# Substitutions in a minibinder against a DUF503 domain-containing protein

The surface that this minibinder covered on its target, a DUF503 domain-containing protein, consisted mostly of β-strands. Valine, isoleucine, alanine and glycine gave it a largely nonpolar character, while polar and charged side chains came from the strands and from an adjoining loop and helix.

Target sequence: MNIGVLQFSLRLPESHSLKEKRMVVKSLVAQLHNRFNVSAAEVEDQDLWQSAVIGVACVSNDKQHTNEVLNKALAFATTFDLELVESNIEIIDY

Starting binder, 65 residues: MSSEERALGILIKIFADVDEELAEEAYELYKKGRLREVKEIIIKLARKFAEEREEERRRRRRRRR

Predicted complex (target, then binder):
Amino acid sequence: MNIGVLQFSLRLPESHSLKEKRMVVKSLVAQLHNRFNVSAAEVEDQDLWQSAVIGVACVSNDKQHTNEVLNKALAFATTFDLELVESNIEIIDY
Amino acid sequence: MSSEERALGILIKIFADVDEELAEEAYELYKKGRLREVKEIIIKLARKFAEEREEERRRRRRRRR
């Protein structure tokens, strides 16, 4: 069993309130969950208006599949009107 | 902090919706630096998540009301 963890940081320059940021983040997280076999959440910067850190987990028996899913999820996230700052993928083998 | 330690902390937050009680237990152990025990709980959460996703796929294929 493999657990892949994608972490990526976003800037939301068009957001001018915590409510606006949370609406965008909720939409992104829900769409990630619906489009991919992943679990996702905002993991840092929850109180910032223009910044979010998103975590995405994928569970499978195939490291290549796990890596493909997480890269597709990241690519999907970049289609949103937001700025990707940095990203990291770690695969944990159990 | 190592990359694995960071990944485990992220996984606790991600999997909280799968089982809040297990996630809280993992978080308490994480704060104490007991990472081996955190890993054991993460494995339980990951299995539970995978089972829930497989159940969702079966329901969608059968098209129940």

All structures and binding outcomes described here were computational predictions, and none was measured.

The starting binder used its first and third helices. On helix 1, Ala7, Ile10 and Leu11 gathered around target Val5, while Ile14 and Phe15 covered target Ser39 and Ala57. Helix 3 ran from Lys39, beside target Tyr94, to Arg53, which hydrogen-bonded to target His33, Phe36 and Asn37.

Each variant was made from, and compared with, the best design so far, called the template. Residues belong to the binder unless marked as the target's.

## Ser3 to Arg and Arg53 to Gln

Arginine at 3 with glutamine at 53 left predicted binding about the same. Ser3 had hydrogen-bonded to target Glu90, whereas Arg3 only rested against it. The shorter Gln53 lost the hydrogen bonds to target His33, Phe36 and Asn37 and merely grazed the loop. That polar network seemed dispensable in this setting, and the starting design remained the template.

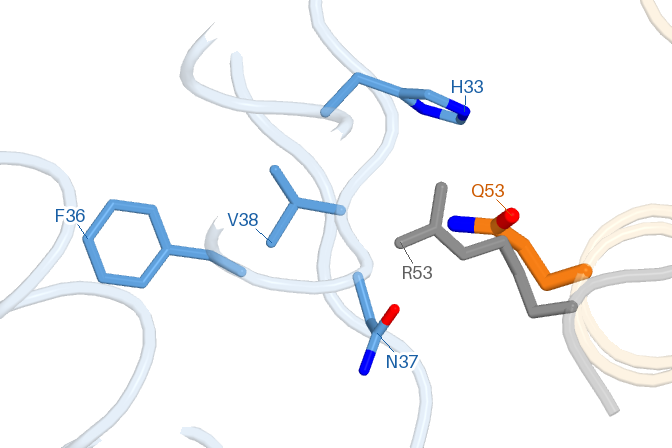
Arg53 to Gln, with the old side chain in gray, the new one in orange, and target His33, Phe36, Asn37 and Val38 in blue. Here and below, any dashes link polar atoms that lie close in one sampled model; only those that persist from model to model count as bonds in the text.

## Ala7 to Leu, Phe15 to Asn, Ile43 to Leu and Arg53 to Met

Predicted affinity held roughly level with these four substitutions, which were not kept. Asn15 exchanged the ring's packing against target Ser39 and Ala57 for a hydrogen bond to that serine, and Met53 lost the arginine's hydrogen bonds. Leu7 reached beyond target Val5 to target Glu90 and Ile92, Leu43 kept the same partners, and Arg6 gained a salt bridge to target Glu90. Gains and losses may have cancelled.

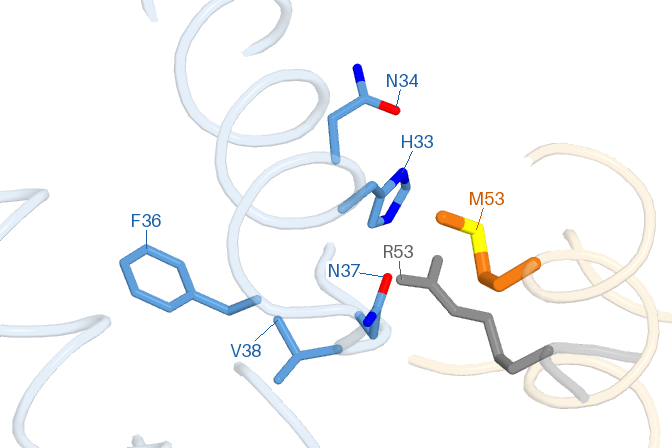
Arg53 to Met beside target His33, Asn34, Phe36 and Asn37.

## Phe15 to Asn and Arg53 to Gln

Asparagine at 15 with glutamine at 53 made predicted binding far weaker, and the variant was dropped. Asn15 had no lasting hold on the target, and Gln53 only brushed target Asn37. Each substitution had been tolerated in other company. Weakening both sites was probably costly here because nothing made up for it, as the larger Leu7 may have done in the previous variant.

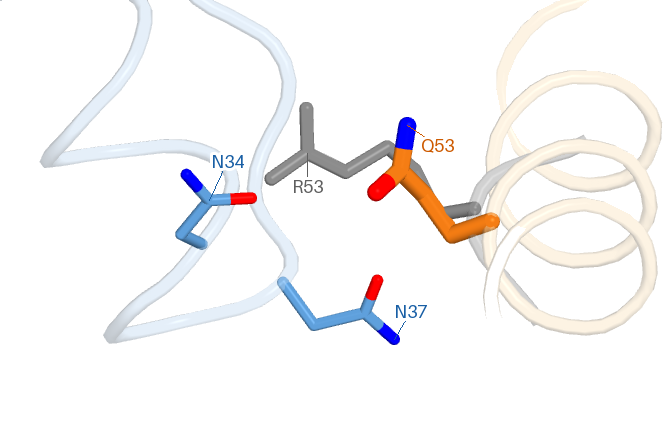
Arg53 to Gln near target Asn34 and Asn37, with the old binder laid onto the new pose.

## Lys39 to Phe and Arg64 to Asn

Predicted affinity rose with phenylalanine at 39 and asparagine at 64. Lys39 had lain against target Tyr94 alone, whereas Phe39 met target Ile3, Ile92 and Tyr94, a hydrophobic group well suited to an aromatic ring. Position 64, in the tail, made no stable contact before or after. Ala7 and Leu8 also reached target Ile92, and Lys13 traded a hydrogen bond for a salt bridge to target Glu44. The ring offered a plausible explanation, although it was not tested alone. Both substitutions entered the template.

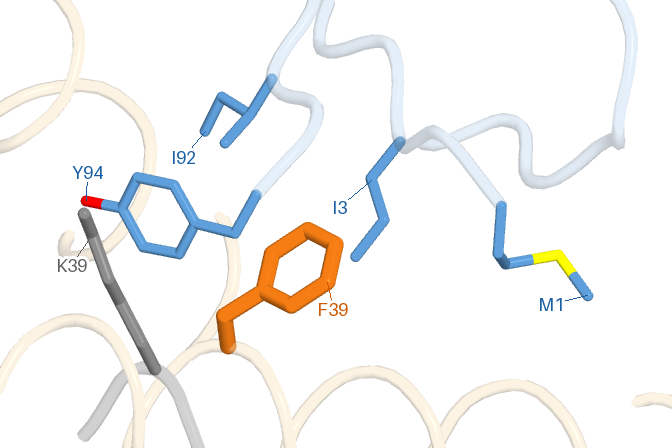
Lys39 to Phe among target Met1, Ile3, Ile92 and Tyr94.

## Ile14 to Tyr and Arg36 to Met

With tyrosine at 14 and methionine at 36, predicted affinity fell sharply, and neither was kept. Ile14 had covered target Ser39, Ala40, Gly55, Val56 and Ala57, and Arg36 had leaned on target Tyr94. The variant could not be placed reliably, so its contacts were unknown. A tyrosine may have been too bulky where helix 1 lay against these mostly small residues.

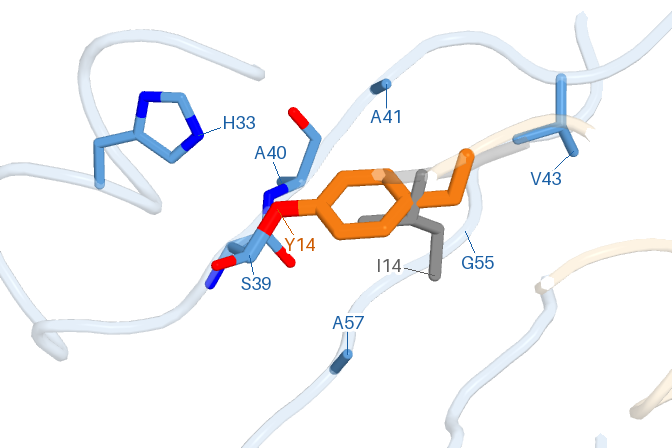
Ile14 to Tyr with target Ser39, Ala40, Gly55 and Ala57.

## Leu8 to Ile and Phe15 to His

Isoleucine at 8 and histidine at 15 weakened predicted binding, so the template stood. Leu8 had touched target Ile92 and Tyr94, but Ile8 scarcely reached the former. His15 hydrogen-bonded to target Ser39 and lost target Ala57, as did the neighbouring Ile14. The new polar bond apparently did not repay the nonpolar packing lost at the two sites.

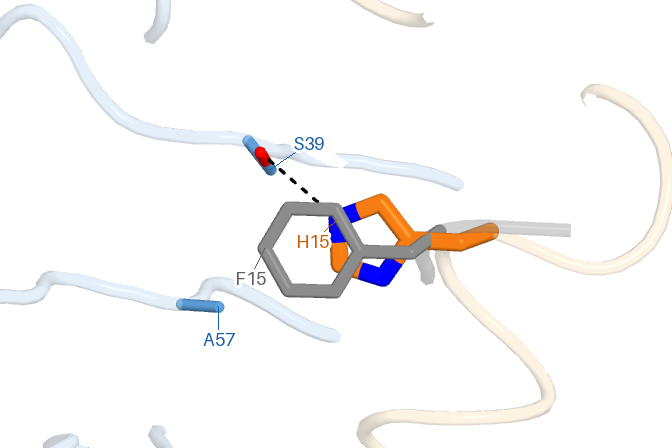
Phe15 to His beside target Ser39 and Ala57.

## Ile10 to Lys and Ala46 to Pro

Predicted binding was much weaker with lysine at 10 and proline at 46, and both were discarded. Ile10 had sat against target Val5 and Gln7, while Ala46 had only skimmed target Val59. No dependable arrangement emerged for the variant. Either change could have been responsible, since lysine brought a charge to a largely nonpolar site and proline tends to disrupt a helix.

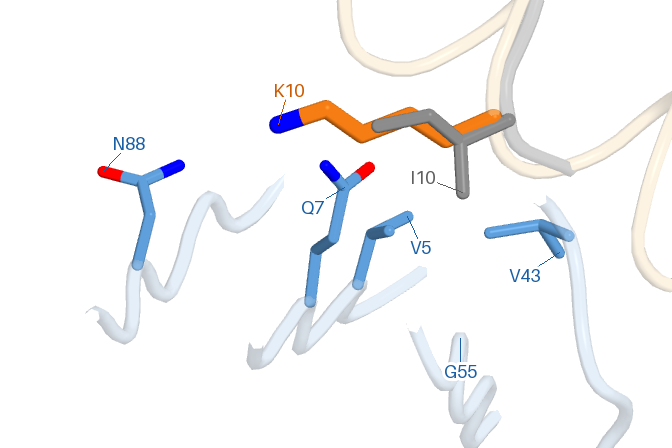
Ile10 to Lys with target Val5, Gln7 and Val43.

## Ile14 to Met and Arg36 to Leu

Methionine at 14 with leucine at 36 caused a large fall in predicted affinity and was not retained. The binder's position became uncertain, so it was unclear what replaced Ile14 around target Gly55, or Arg36 against target Tyr94. Because methionine is also nonpolar, the result hinted that the branched shape of isoleucine mattered, although position 36 had again changed alongside it.

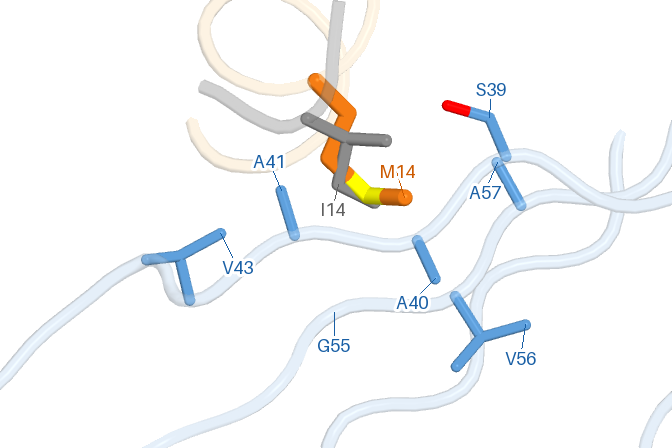
Ile14 to Met with target Ser39, Gly55, Val56 and Ala57.

## Lys13 to Trp, Ile14 to Met, Phe39 to Tyr and Phe49 to Ser

Together these substitutions greatly weakened predicted binding, and none was carried forward. Trp13 stayed against target Val43 but could not keep the salt bridge to target Glu44. Ser49 gave up most of the ring's contact with target His33 and Ser39. Met14, however, retained the isoleucine's partners and added target Val43, and Tyr39 hydrogen-bonded to the backbone of target Met1. Touching more residues evidently did not ensure a better fit, and the loss could not be assigned to one site.

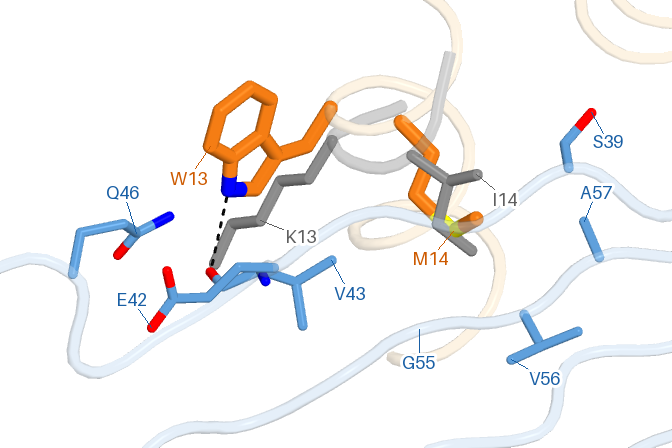
Ile14 to Met and Lys13 to Trp near target Ser39, Val43, Gly55 and Ala57.

## Ile14 to Tyr and Arg53 to Tyr

Tyrosines at both 14 and 53 sent predicted affinity steeply down, leaving the template in place. They replaced the isoleucine on the target's strands and the arginine bonded to target His33, Phe36 and Asn37, and the resulting complex was too uncertain to read. Since earlier variants had tolerated losing Arg53, suspicion fell more on Tyr14.

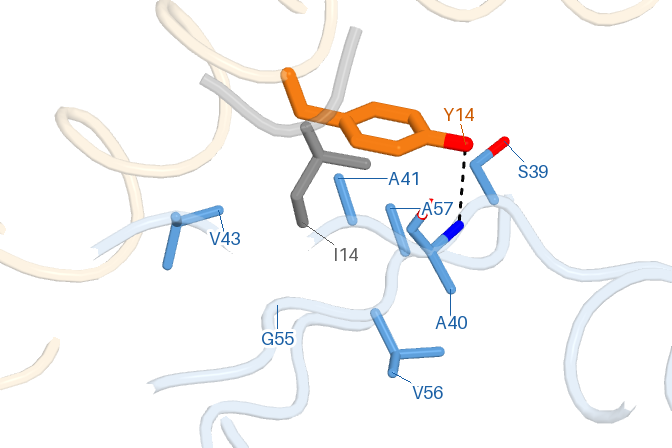
Ile14 to Tyr with target Ser39, Val43, Gly55 and Ala57.

## Ala7 to Trp, Leu8 to Tyr, Leu11 to Phe and Ile14 to Met

This remodelling of helix 1 gave far weaker predicted binding and was set aside. Ala7 and Leu8 had shared target Ile92, Leu11 had covered target Ile3 and Val5, and Ile14 had lain over target Gly55. No trustworthy binding mode was found. Three new aromatic side chains may have overfilled this face of the helix, though Met14 had also appeared in other large losses.

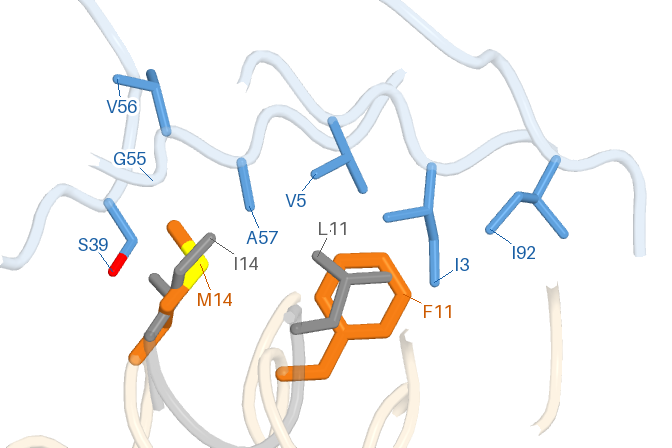
Ile14 to Met and Leu11 to Phe with target Ile3, Val5, Gly55 and Ala57.

## Leu35 to Val and Phe39 to Tyr

Predicted affinity fell with valine at 35 and tyrosine at 39, so neither was adopted. Val35 no longer reached target Tyr94, and Tyr39 kept target Ile92 and Tyr94 but lost target Ile3. Ala7 and Leu8 also slipped off target Ile92. A shorter side chain, an added hydroxyl, or both may have loosened this hydrophobic cluster.

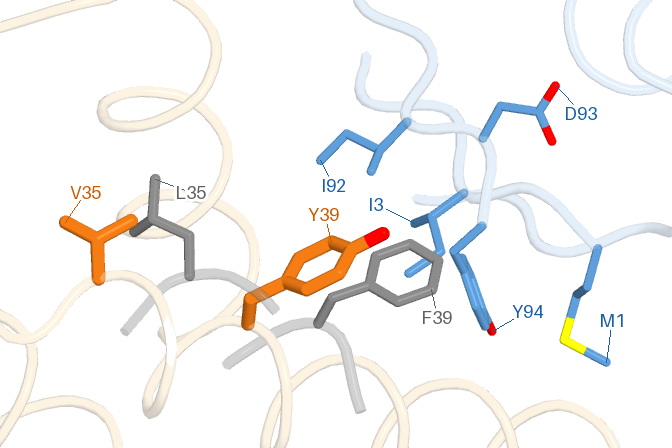
Phe39 to Tyr and Leu35 to Val beside target Ile3, Ile92 and Tyr94.

## Ile10 to Thr and Phe49 to Ser

Threonine at 10 and serine at 49 made little difference to predicted binding, and the template was unchanged. Thr10 stayed on target Val5, added target Val43 and hydrogen-bonded to target Gln7, suiting a site of mixed polarity. Ser49 lost target His33 and hardly met target Ser39. Either the Phe49 ring contributed little or the threonine compensated for it.

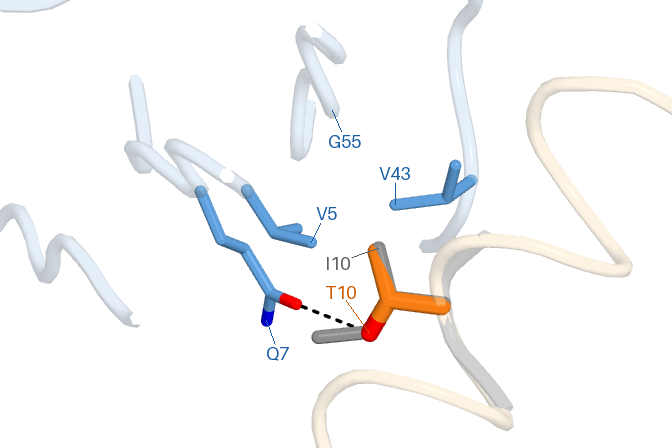
Ile10 to Thr beside target Val5, Gln7 and Val43.

## Ser3 to Val and Ala46 to Leu

Valine at 3 with leucine at 46 lowered predicted affinity and was not kept. Val3 touched target Glu90 but lacked the hydroxyl that had bonded to it. Leu46 gained packing against target Ile3 and Val59, yet Ala7 and Leu8 lost target Ile92, and Ile14 lost target Ala40. The missing hydrogen bond, or a shift in seating caused by the larger leucine, could have outweighed the local gain.

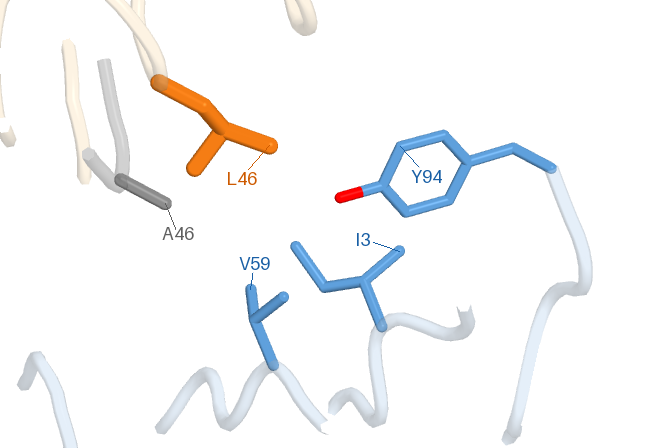
Ala46 to Leu near target Ile3, Val59 and Tyr94.

## Leu11 to Met, Ile14 to Tyr, Arg47 to Val and Arg53 to Asn

Predicted binding dropped a long way with this set, and the template stayed. Leu11 and Ile14 had supplied central nonpolar packing and Arg53 hydrogen bonds, while Arg47 had only grazed target Met1. The variant's placement was too doubtful to show what survived. The outcome matched the other Tyr14 variants without isolating that substitution.

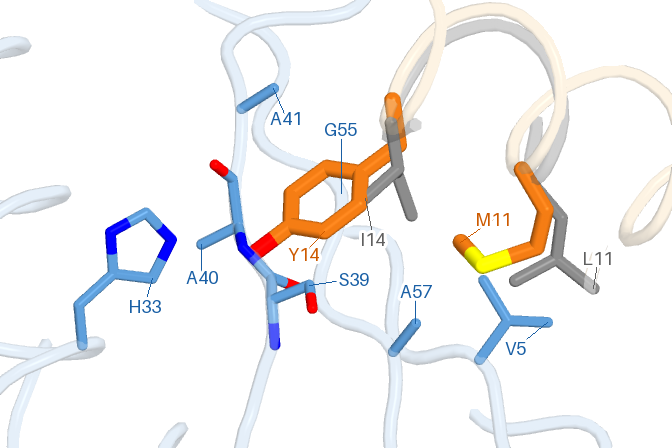
Ile14 to Tyr and Leu11 to Met near target Val5, Ser39 and Ala57, with the variant laid onto the earlier design's pose.

## Ile10 to Leu and Ile42 to Asn

Leucine at 10 and asparagine at 42 left predicted affinity essentially unchanged, and the variant did not replace the template. Leu10 kept target Val5 and Gln7 and extended to target Val43. The polar Asn42 nearly lost the contact that Ile42 had made with target Ile3. A gain on one helix may have balanced a loss on the other.

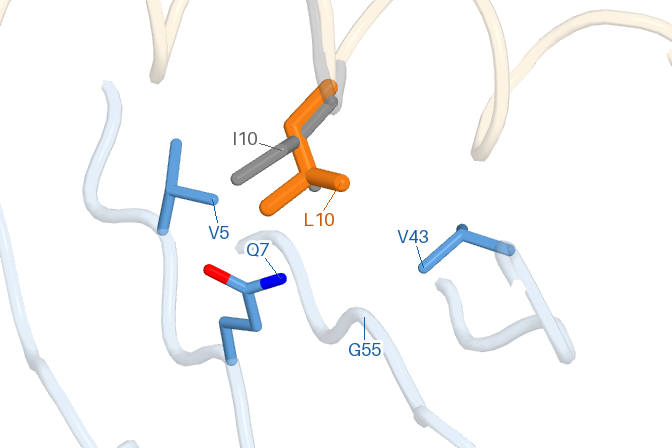
Ile10 to Leu with target Val5, Gln7, Val43 and Gly55.

## Ile43 to Val, Arg47 to His, Ala50 to Val and Arg63 to Pro

These four substitutions strengthened predicted binding, and all passed into the template. Val50 reached target Val59, forming a nonpolar contact that alanine had not made. Binder position 43 moved from target Ile3 to target Tyr94, while neither His47 nor Pro63 engaged the target consistently. Phe49 gained target Val38 and Arg53 a further hydrogen bond to target His33, although Ala7 and Leu8 left target Ile92. Helix 3 may have settled more snugly, but the individual contributions were not separated.

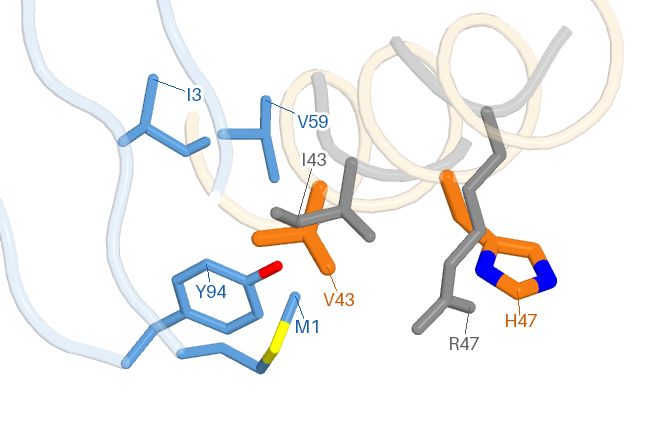
Ile43 to Val and Arg47 to His near target Met1, Ile3, Val59 and Tyr94.

## Glu4 to Arg and Ile10 to Leu

With arginine at 4 and leucine at 10, predicted affinity rose, and this variant became the template. Arg4 lay against target Ile92, as Glu4 had. Leu10 again added target Val43, and the backbone of Ile14 gained a hydrogen bond to target Ser39. Leucine's wider reach may have helped now that Ile42 was intact, or a positive charge may have suited the target's acidic C-terminal strand. The contacts did not distinguish these readings.

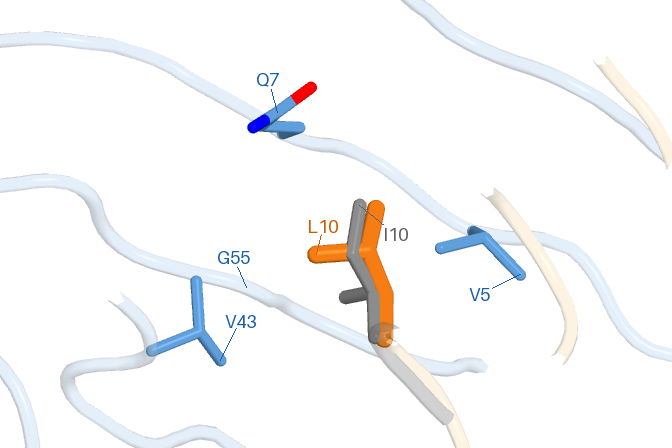
Ile10 to Leu beside target Val5, Gln7 and Val43.

## Glu25 to Arg and Arg65 to Gln

Arginine at 25 and glutamine at 65 had no clear effect on predicted binding and were not kept. Position 25, on helix 2, and position 65, at the end of the tail, made no persistent contact with the target in either form, which probably explained the result.

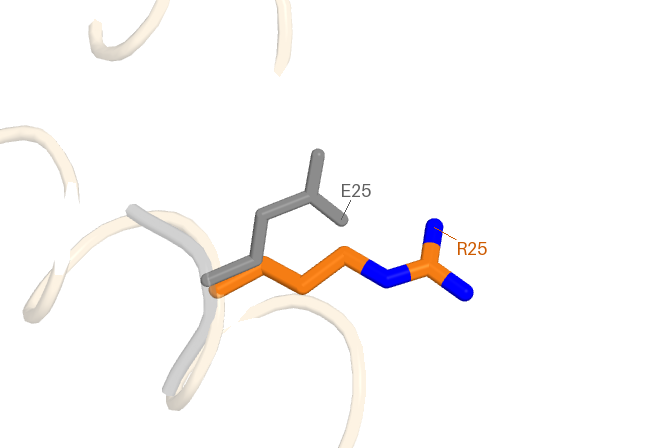
Glu25 to Arg, with no target residue close enough to be drawn.

## The best design and what the predictions favored

The best design carried Glu4 to Arg, Ile10 to Leu, Lys39 to Phe, Ile43 to Val, Arg47 to His, Ala50 to Val, Arg63 to Pro and Arg64 to Asn. Its predicted binding was far stronger than that of the starting binder, and its interface was modelled with confidence. In this complex His47 hydrogen-bonded to target Tyr94, and Arg6 engaged target Gln7 and Glu44.

Final sequence: MSSRERALGLLIKIFADVDEELAEEAYELYKKGRLREVFEIIVKLAHKFVEEREEERRRRRRPNR

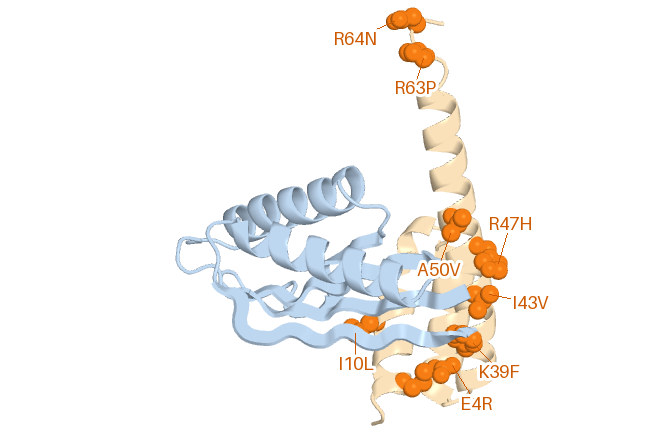
The whole final complex, with the target in pale blue, the binder in pale orange, and side chains that differ from the start as orange spheres.

On helix 1, the predictions favored medium-sized aliphatic side chains against the target's strands: Leu11 over target Ile3 and Val5, and Ile14 over target Ser39 and Gly55 to Ala57, with the nonpolar ring of Phe15 alongside. Position 10 accepted isoleucine, threonine or leucine, with leucine in the best design.

On helix 3, they favored phenylalanine at 39 against target Ile92 and Tyr94, and compact nonpolar residues at 43, 46 and 50 facing target Tyr94, Ile3 and Val59, respectively. Phe49 covered target Val38 and Ser39, and the long Arg53 donated hydrogen bonds around target His33, though each could be replaced in some combinations.

The clearest thing to avoid was tyrosine or methionine at 14, since every variant with either had far weaker predicted binding, although always with other substitutions present. The predictions also disfavored combinations that crowded helix 1 with aromatics, put lysine at 10 with proline at 46, or included tyrosine at 39 or leucine at 46. A polar residue at 15 was tolerated only in the variant that also enlarged position 7.